# A nanobody against a Catenuloplanes DUF2087 domain

An arginine in a loop of the target, a DUF2087 domain-containing protein from Catenuloplanes, is approached by both CDR1 and CDR3 of the starting nanobody. Nearby lie acidic helix residues and a second loop of mixed charge. All structures and binding effects described here are computed, not measured.

Target: MSDADDAAVRTFVRDGRLTAMPGKLSRRRAVLDHLARASFAPGRRYREPEINDILRAWCDGVPGVDHVAIRRYLIDLDILAREDGLYWRAYEA

Starting nanobody: QVQLQESGGGLVQAGGSLRLSCTVSGRTRNTVYMGWFRQAAGKGREFVAAMLIGSGTEYHTDSVKGRFTISKDSAKNTMYLQMNSLKPEDTAVYYCAHLRIFNPDTGDVEFANWGQGTQVTVSS

In silico complex, binder last:
Amino acid sequence: MSDADDAAVRTFVRDGRLTAMPGKLSRRRAVLDHLARASFAPGRRYREPEINDILRAWCDGVPGVDHVAIRRYLIDLDILAREDGLYWRAYEA
Amino acid sequence: QVQLQESGGGLVQAGGSLRLSCTVSGRTRNTVYMGWFRQAAGKGREFVAAMLIGSGTEYHTDSVKGRFTISKDSAKNTMYLQMNSLKPEDTAVYYCAHLRIFNPDTGDVEFANWGQGTQVTVSS
Repeated sequence: MSDADDAAVRTFVRDGRLTAMPGKLSRRRAVLDHLARASFAPGRRYREPEINDILRAWCDGVPGVDHVAIRRYLIDLDILAREDGLYWRAYEA
Repeated sequence: QVQLQESGGGLVQAGGSLRLSCTVSGRTRNTVYMGWFRQAAGKGREFVAAMLIGSGTEYHTDSVKGRFTISKDSAKNTMYLQMNSLKPEDTAVYYCAHLRIFNPDTGDVEFANWGQGTQVTVSS
């Protein structure tokens, strides 16, 4: 993990929650990579209700950040994969 | 800090019932699952039952399915384990836990806060 990635996590993550969603793509990727490593077991398939509960724990009560947006970013950034309602970490088959 | 306190353990005859309680105090943010684990003398801690806090989806190890029920009362910050049809094999120290990464298929846990434990003894 680079120094810039560490700084992004320190800025945008506190007490296991997002403080805000980073606007810059490199920071957003670093923060969401951190979230995924802290949230999802390698090799496990997750159903959407479970993903939603996990992501709500990161953003409940944070203005301007919701679990649907986080889930979409995780997919769009290829951090999670999805097929037929199941989700998994894209690199930990 | 999250603090977990179990109660309700004791001695019961086989076929009987007990209800364990787990009261939570302190910060509970970033917790996804609530659950119960147990440790028999000379053995490792094993998964018993768990629940997703948000959706209420329940998971049970095979040996307790149909006999144990996990539930919660959010107003009291309390989780319960209702144990029916108890067997001597259920004798153990029971721990409640708040979990972040948990695999219900294997029982593996990576991040958890544990209670102190309560003894359940089932006599034949």

Numbering runs sequentially along each chain rather than by an antibody scheme. Substitutions are always in the nanobody, and each mutant is built on the running best and compared with it.

## CDR2 and the flanking loops

T57I is predicted to stabilize the complex and becomes the running best. The threonine has no steady partner, whereas isoleucine grazes target R47 and P49, and nanobody L52 gains contact with target D53. A nonpolar side chain plausibly suits the proline ring.

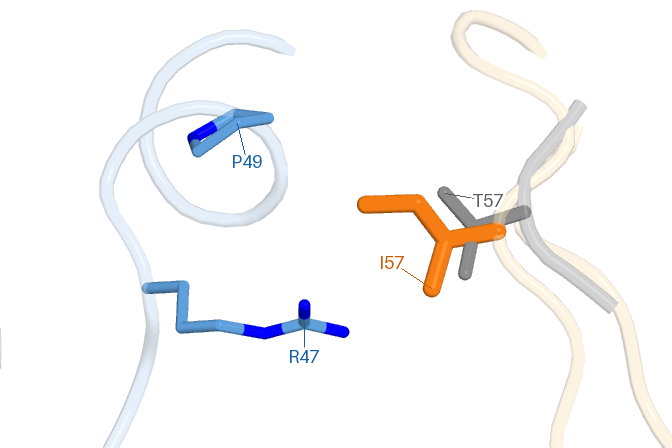
T57I near target R47 and P49, with the old side chain gray, the new one orange and target residues blue. Each close-up shows one of several predicted models, with close polar atoms joined by dashes; a bond that most other predictions lack is treated as absent in the text.

R29M/N103D is a far poorer predicted binder. In the running best, CDR1's R29 lies against target R17 despite their like charges, and CDR3's N103 rests on target R44. Removing a repulsion and offering R44 an acid both seem reasonable, yet the mutant cannot be placed reliably, and neither substitution can be singled out.

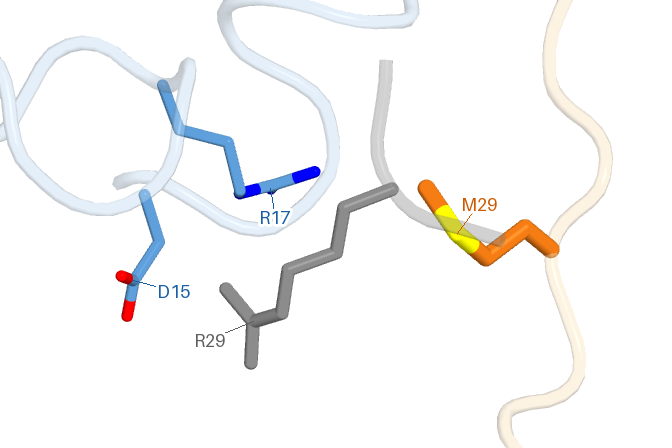
R29M overlaid on the earlier design's pose, with target D15 and R17.

With Y59K, predicted binding is much weaker. The CDR2 tyrosine donates a hydrogen bond to target E50. Lysine could in principle pair with that acid, but no dependable binding mode emerges, suggesting that the rigid ring and its hydroxyl matter more than complementary charge.

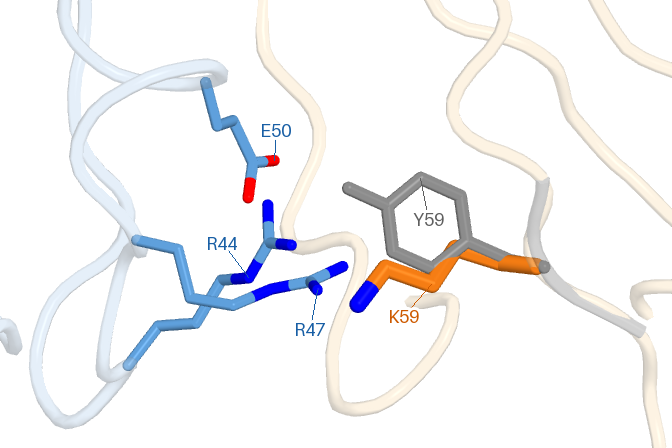
Y59K superimposed on the earlier pose, beside target R44, R47 and E50.

N30L/N103R is expected to reduce affinity sharply. Nanobody N30 sits against target G16 and N103 against target R44, and their replacement leaves the pose uncertain. Leucine gives up a polar amide and arginine may repel R44, but their effects cannot be separated.

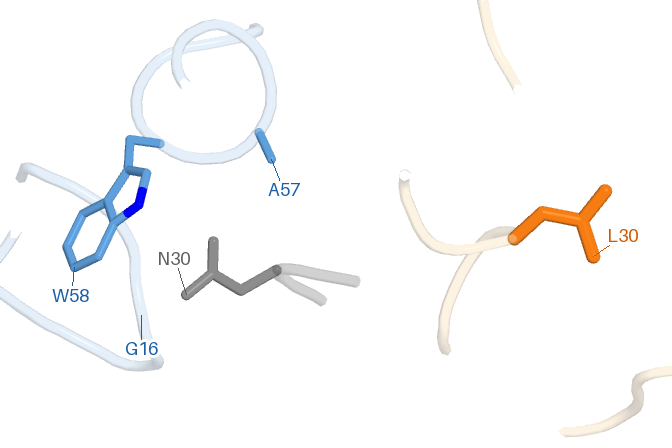
N30L laid onto the earlier pose, with target G16, A57 and W58.

R29A/L52N is predicted to destabilize the complex greatly. It shortens the side chain lying on target R17 and makes polar the leucine that covers target E50 and D53. Lost packing at either site could be responsible, but the mutant's placement is too uncertain to tell.

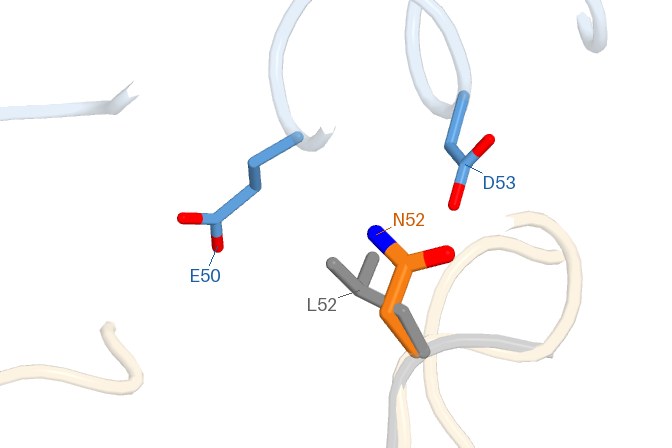
L52N overlaid on the earlier pose, next to target E50 and D53.

## Along the target's acidic helix

G54R gives stronger predicted binding and is carried forward. Glycine only brushes target D53, while arginine extends along target D53 and R56 and forms a salt bridge with D60. Its length and positive charge probably let CDR2 use an acid that was out of reach.

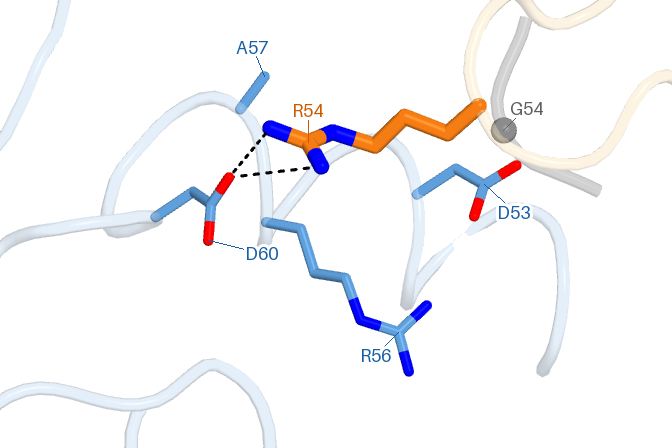
G54R with target D53, R56, A57 and D60.

L52M is a better predicted binder and joins the running best. Leucine at this stage rests on target E50, while methionine spans target E50, D53 and I54. Nanobody S55 and I57 also pack more closely against the helix, although N30 and Y33 each lose a hydrogen bond and V32 leaves target I54. The flexible, unbranched chain appears to fit well enough to offset those losses.

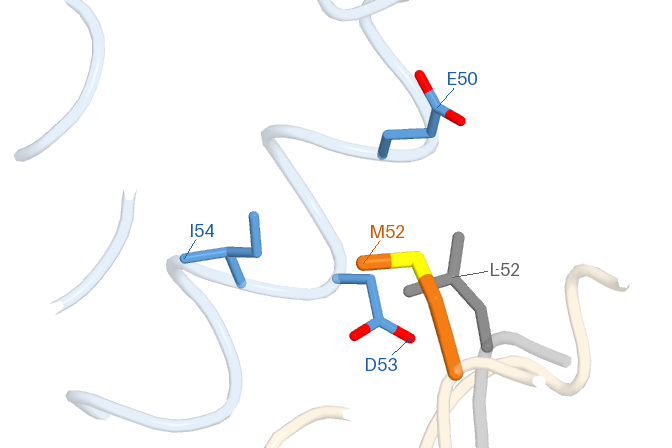
L52M against target E50, D53 and I54.

## CDR1 and CDR3

M34G/I101V is expected to enhance affinity, and both substitutions are kept. Nanobody position 34 has no steady target contact before or after. In CDR3, valine retains isoleucine's contacts with target S39 and A41 but gives up A38.

Elsewhere, nanobody R29 settles against target R17 and hydrogen-bonds to the D60 backbone, and N30 regains a bond to the target D15 backbone, while CDR2 loses some packing on the helix. The gain may reflect a repositioning of the loops, but it cannot be assigned to either substitution alone.

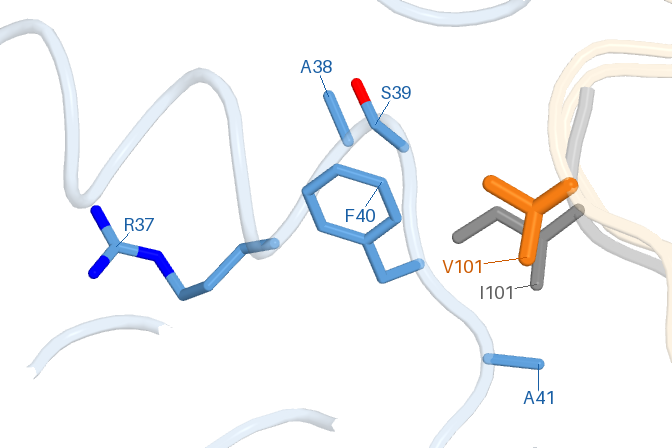
I101V beside target R37, A38, S39, F40 and A41.

N30R leaves predicted binding essentially unchanged and is not adopted. Asparagine bonds to the target D15 backbone and rests on R17, whereas arginine lightly touches target D15, G16, R17 and A57. A broad, loose contact seems to be worth about as much as a small, specific one.

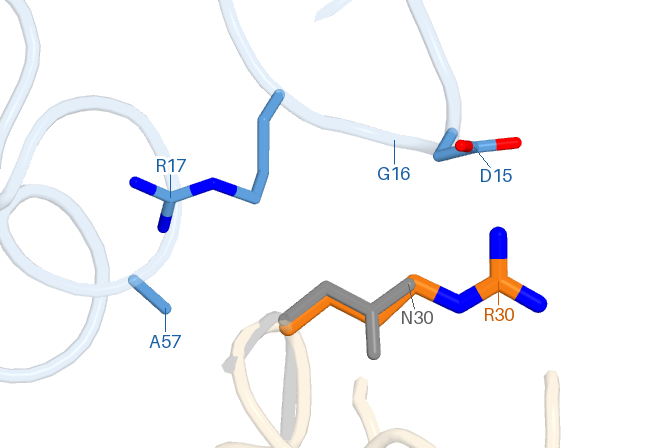
N30R among target D15, G16, R17 and A57.

F111Y has little effect on predicted affinity, so phenylalanine stays. Both CDR3 rings lie against target A38, and the added hydroxyl finds no evident partner.

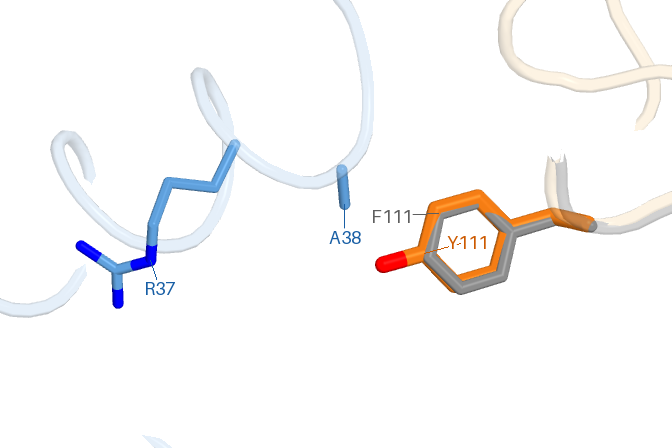
F111Y near target R37 and A38.

## CDR2 and target residues R44 to D60

R54Q is predicted to destabilize the complex. Arginine, although near the like-charged target R17, now lies along target R56 and A57 and pairs with D60. The shorter, neutral glutamine only skims target D53 and R56. Backbone bonds from nanobody R29 to target D60 and from nanobody R100 to target G16 also disappear, so the salt bridge may help hold neighboring loops in place.

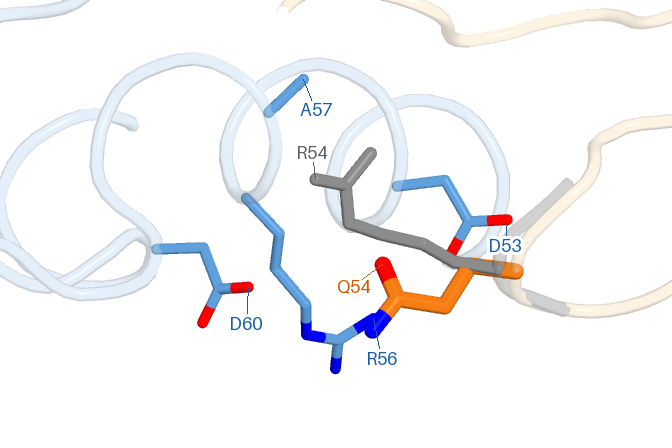
R54Q with target D53, R56, A57 and D60.

For S55F/I57L, predicted binding is far weaker. Serine makes both side-chain and backbone hydrogen bonds to target D53, which phenylalanine trades for packing on target P49 and D53. Leucine gives up isoleucine's hold on P49 and barely reaches target E50, while CDR1 loses contacts with target R17 and D60. Covering an aspartate without bonding to it is probably costly, though either substitution could contribute.

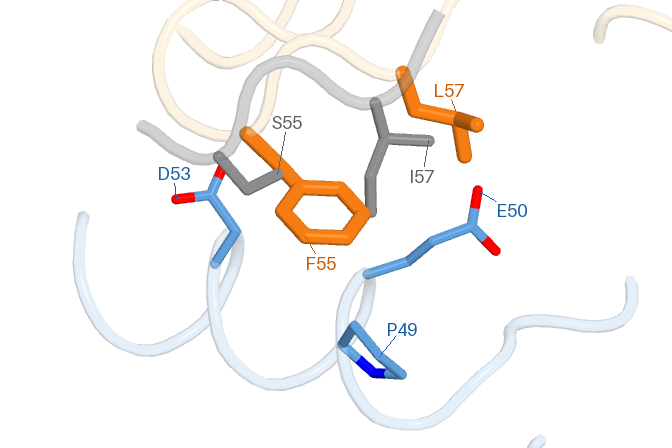
S55F/I57L near target P49, E50 and D53.

S55T is a poorer predicted binder. Threonine keeps a hydrogen bond to target D53 and packs against it, but the backbone bond is lost. Nanobody R54 and V101 gain packing, while R29, N30 and V32 each lose a contact. Even one extra methyl group seems to disturb the fit.

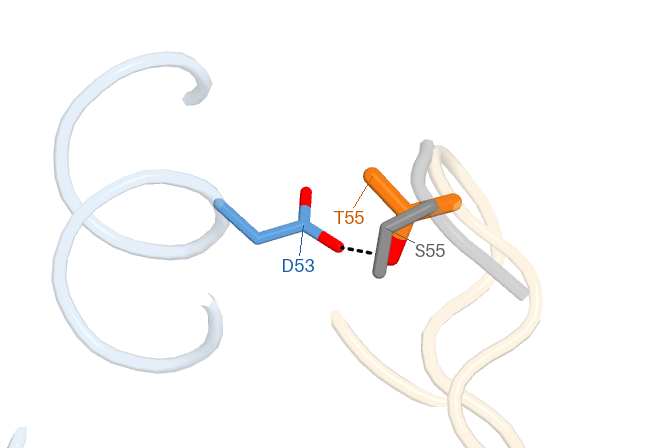
S55T beside target D53.

Y59W is expected to reduce affinity. Tyrosine now hydrogen-bonds to both target R44 and E50, whereas the bulkier tryptophan, with no hydroxyl, only grazes them. Nanobody M52 also loses contact with target I54, and nanobody I57 with target P49.

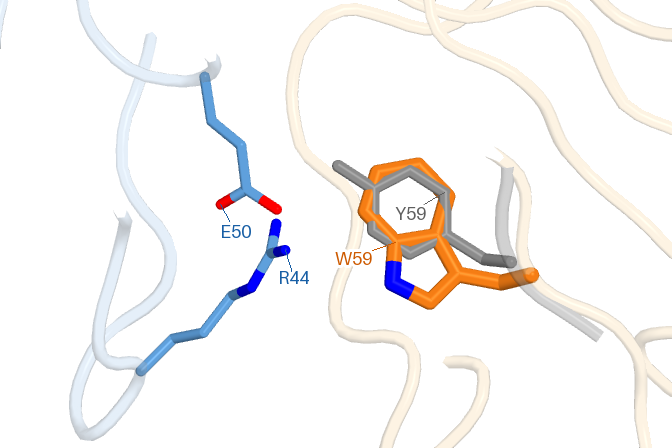
Y59W with target R44 and E50.

Predicted binding is also weaker with Y59H. Histidine can donate and accept hydrogen bonds, but it makes only slight contact with target R44 and E50, probably because it is too short. Together with the lysine and tryptophan mutants, this points to a need for a hydroxyl held at tyrosine's reach.

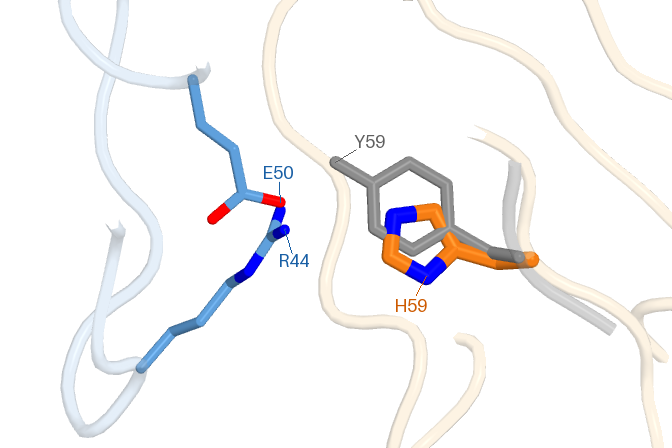
Y59H with target R44 and E50.

M52I/R54N is predicted to destabilize the complex severely. Isoleucine keeps methionine's contacts with target E50 and D53 but misses target I54. Asparagine has no steady partner, so the salt bridge to target D60 is gone, and CDR1 loses contacts with target D15, R17 and D60. The earlier R54Q result suggests that removing arginine explains part of the loss, but the share due to M52I is unknown.

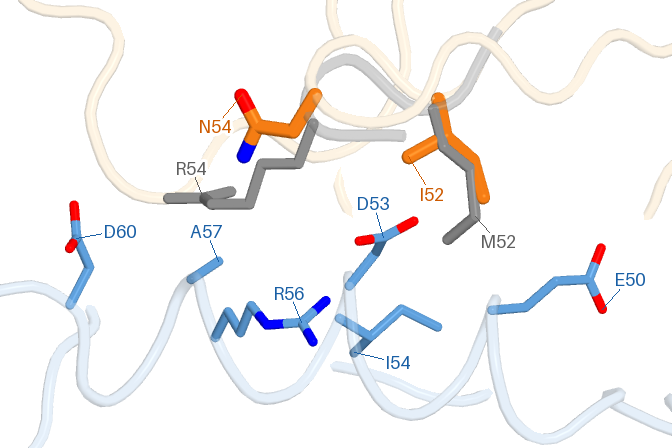
M52I/R54N with target E50, D53, I54, R56, A57 and D60.

## What the target wants from a binder

The best design carries M34G/L52M/G54R/T57I/I101V. It is a far better predicted binder than the starting nanobody, and its interface is modelled with confidence.

Final nanobody: QVQLQESGGGLVQAGGSLRLSCTVSGRTRNTVYGGWFRQAAGKGREFVAAMMIRSGIEYHTDSVKGRFTISKDSAKNTMYLQMNSLKPEDTAVYYCAHLRVFNPDTGDVEFANWGQGTQVTVSS

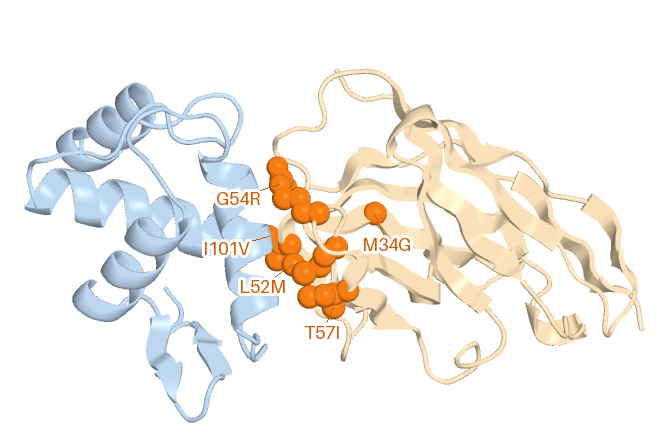
The final complex, with the target pale blue, the nanobody pale orange and side chains that differ from the start as orange spheres.

The predictions favor a CDR2 closely fitted to the target's acidic helix. Nanobody position 54 calls for a long, positive side chain that reaches target D60, position 55 for a small serine bonded to target D53, and position 59 for a tyrosine bridging target R44 and E50. Flexible methionine at nanobody position 52 and nonpolar isoleucine at 57 supply packing along the helix.

The other loops support this core. Nanobody R29 and N30 engage target D15, R17 and D60, while Y33, P104 and the F102 backbone meet target R44. Valine at nanobody position 101 covers target S39 and A41, though its own benefit is not isolated. There is some latitude at position 30, which accepts arginine, and at 111, which accepts either aromatic ring tested.

The predictions argue against shorter neutral residues at nanobody position 54, added bulk at 55 and replacement of Y59. Changes at 29 and 103 deserve caution, although they were tested only in double mutants. Charge matching alone is an unreliable guide here: the favored side chains also have the length and shape to meet their partners.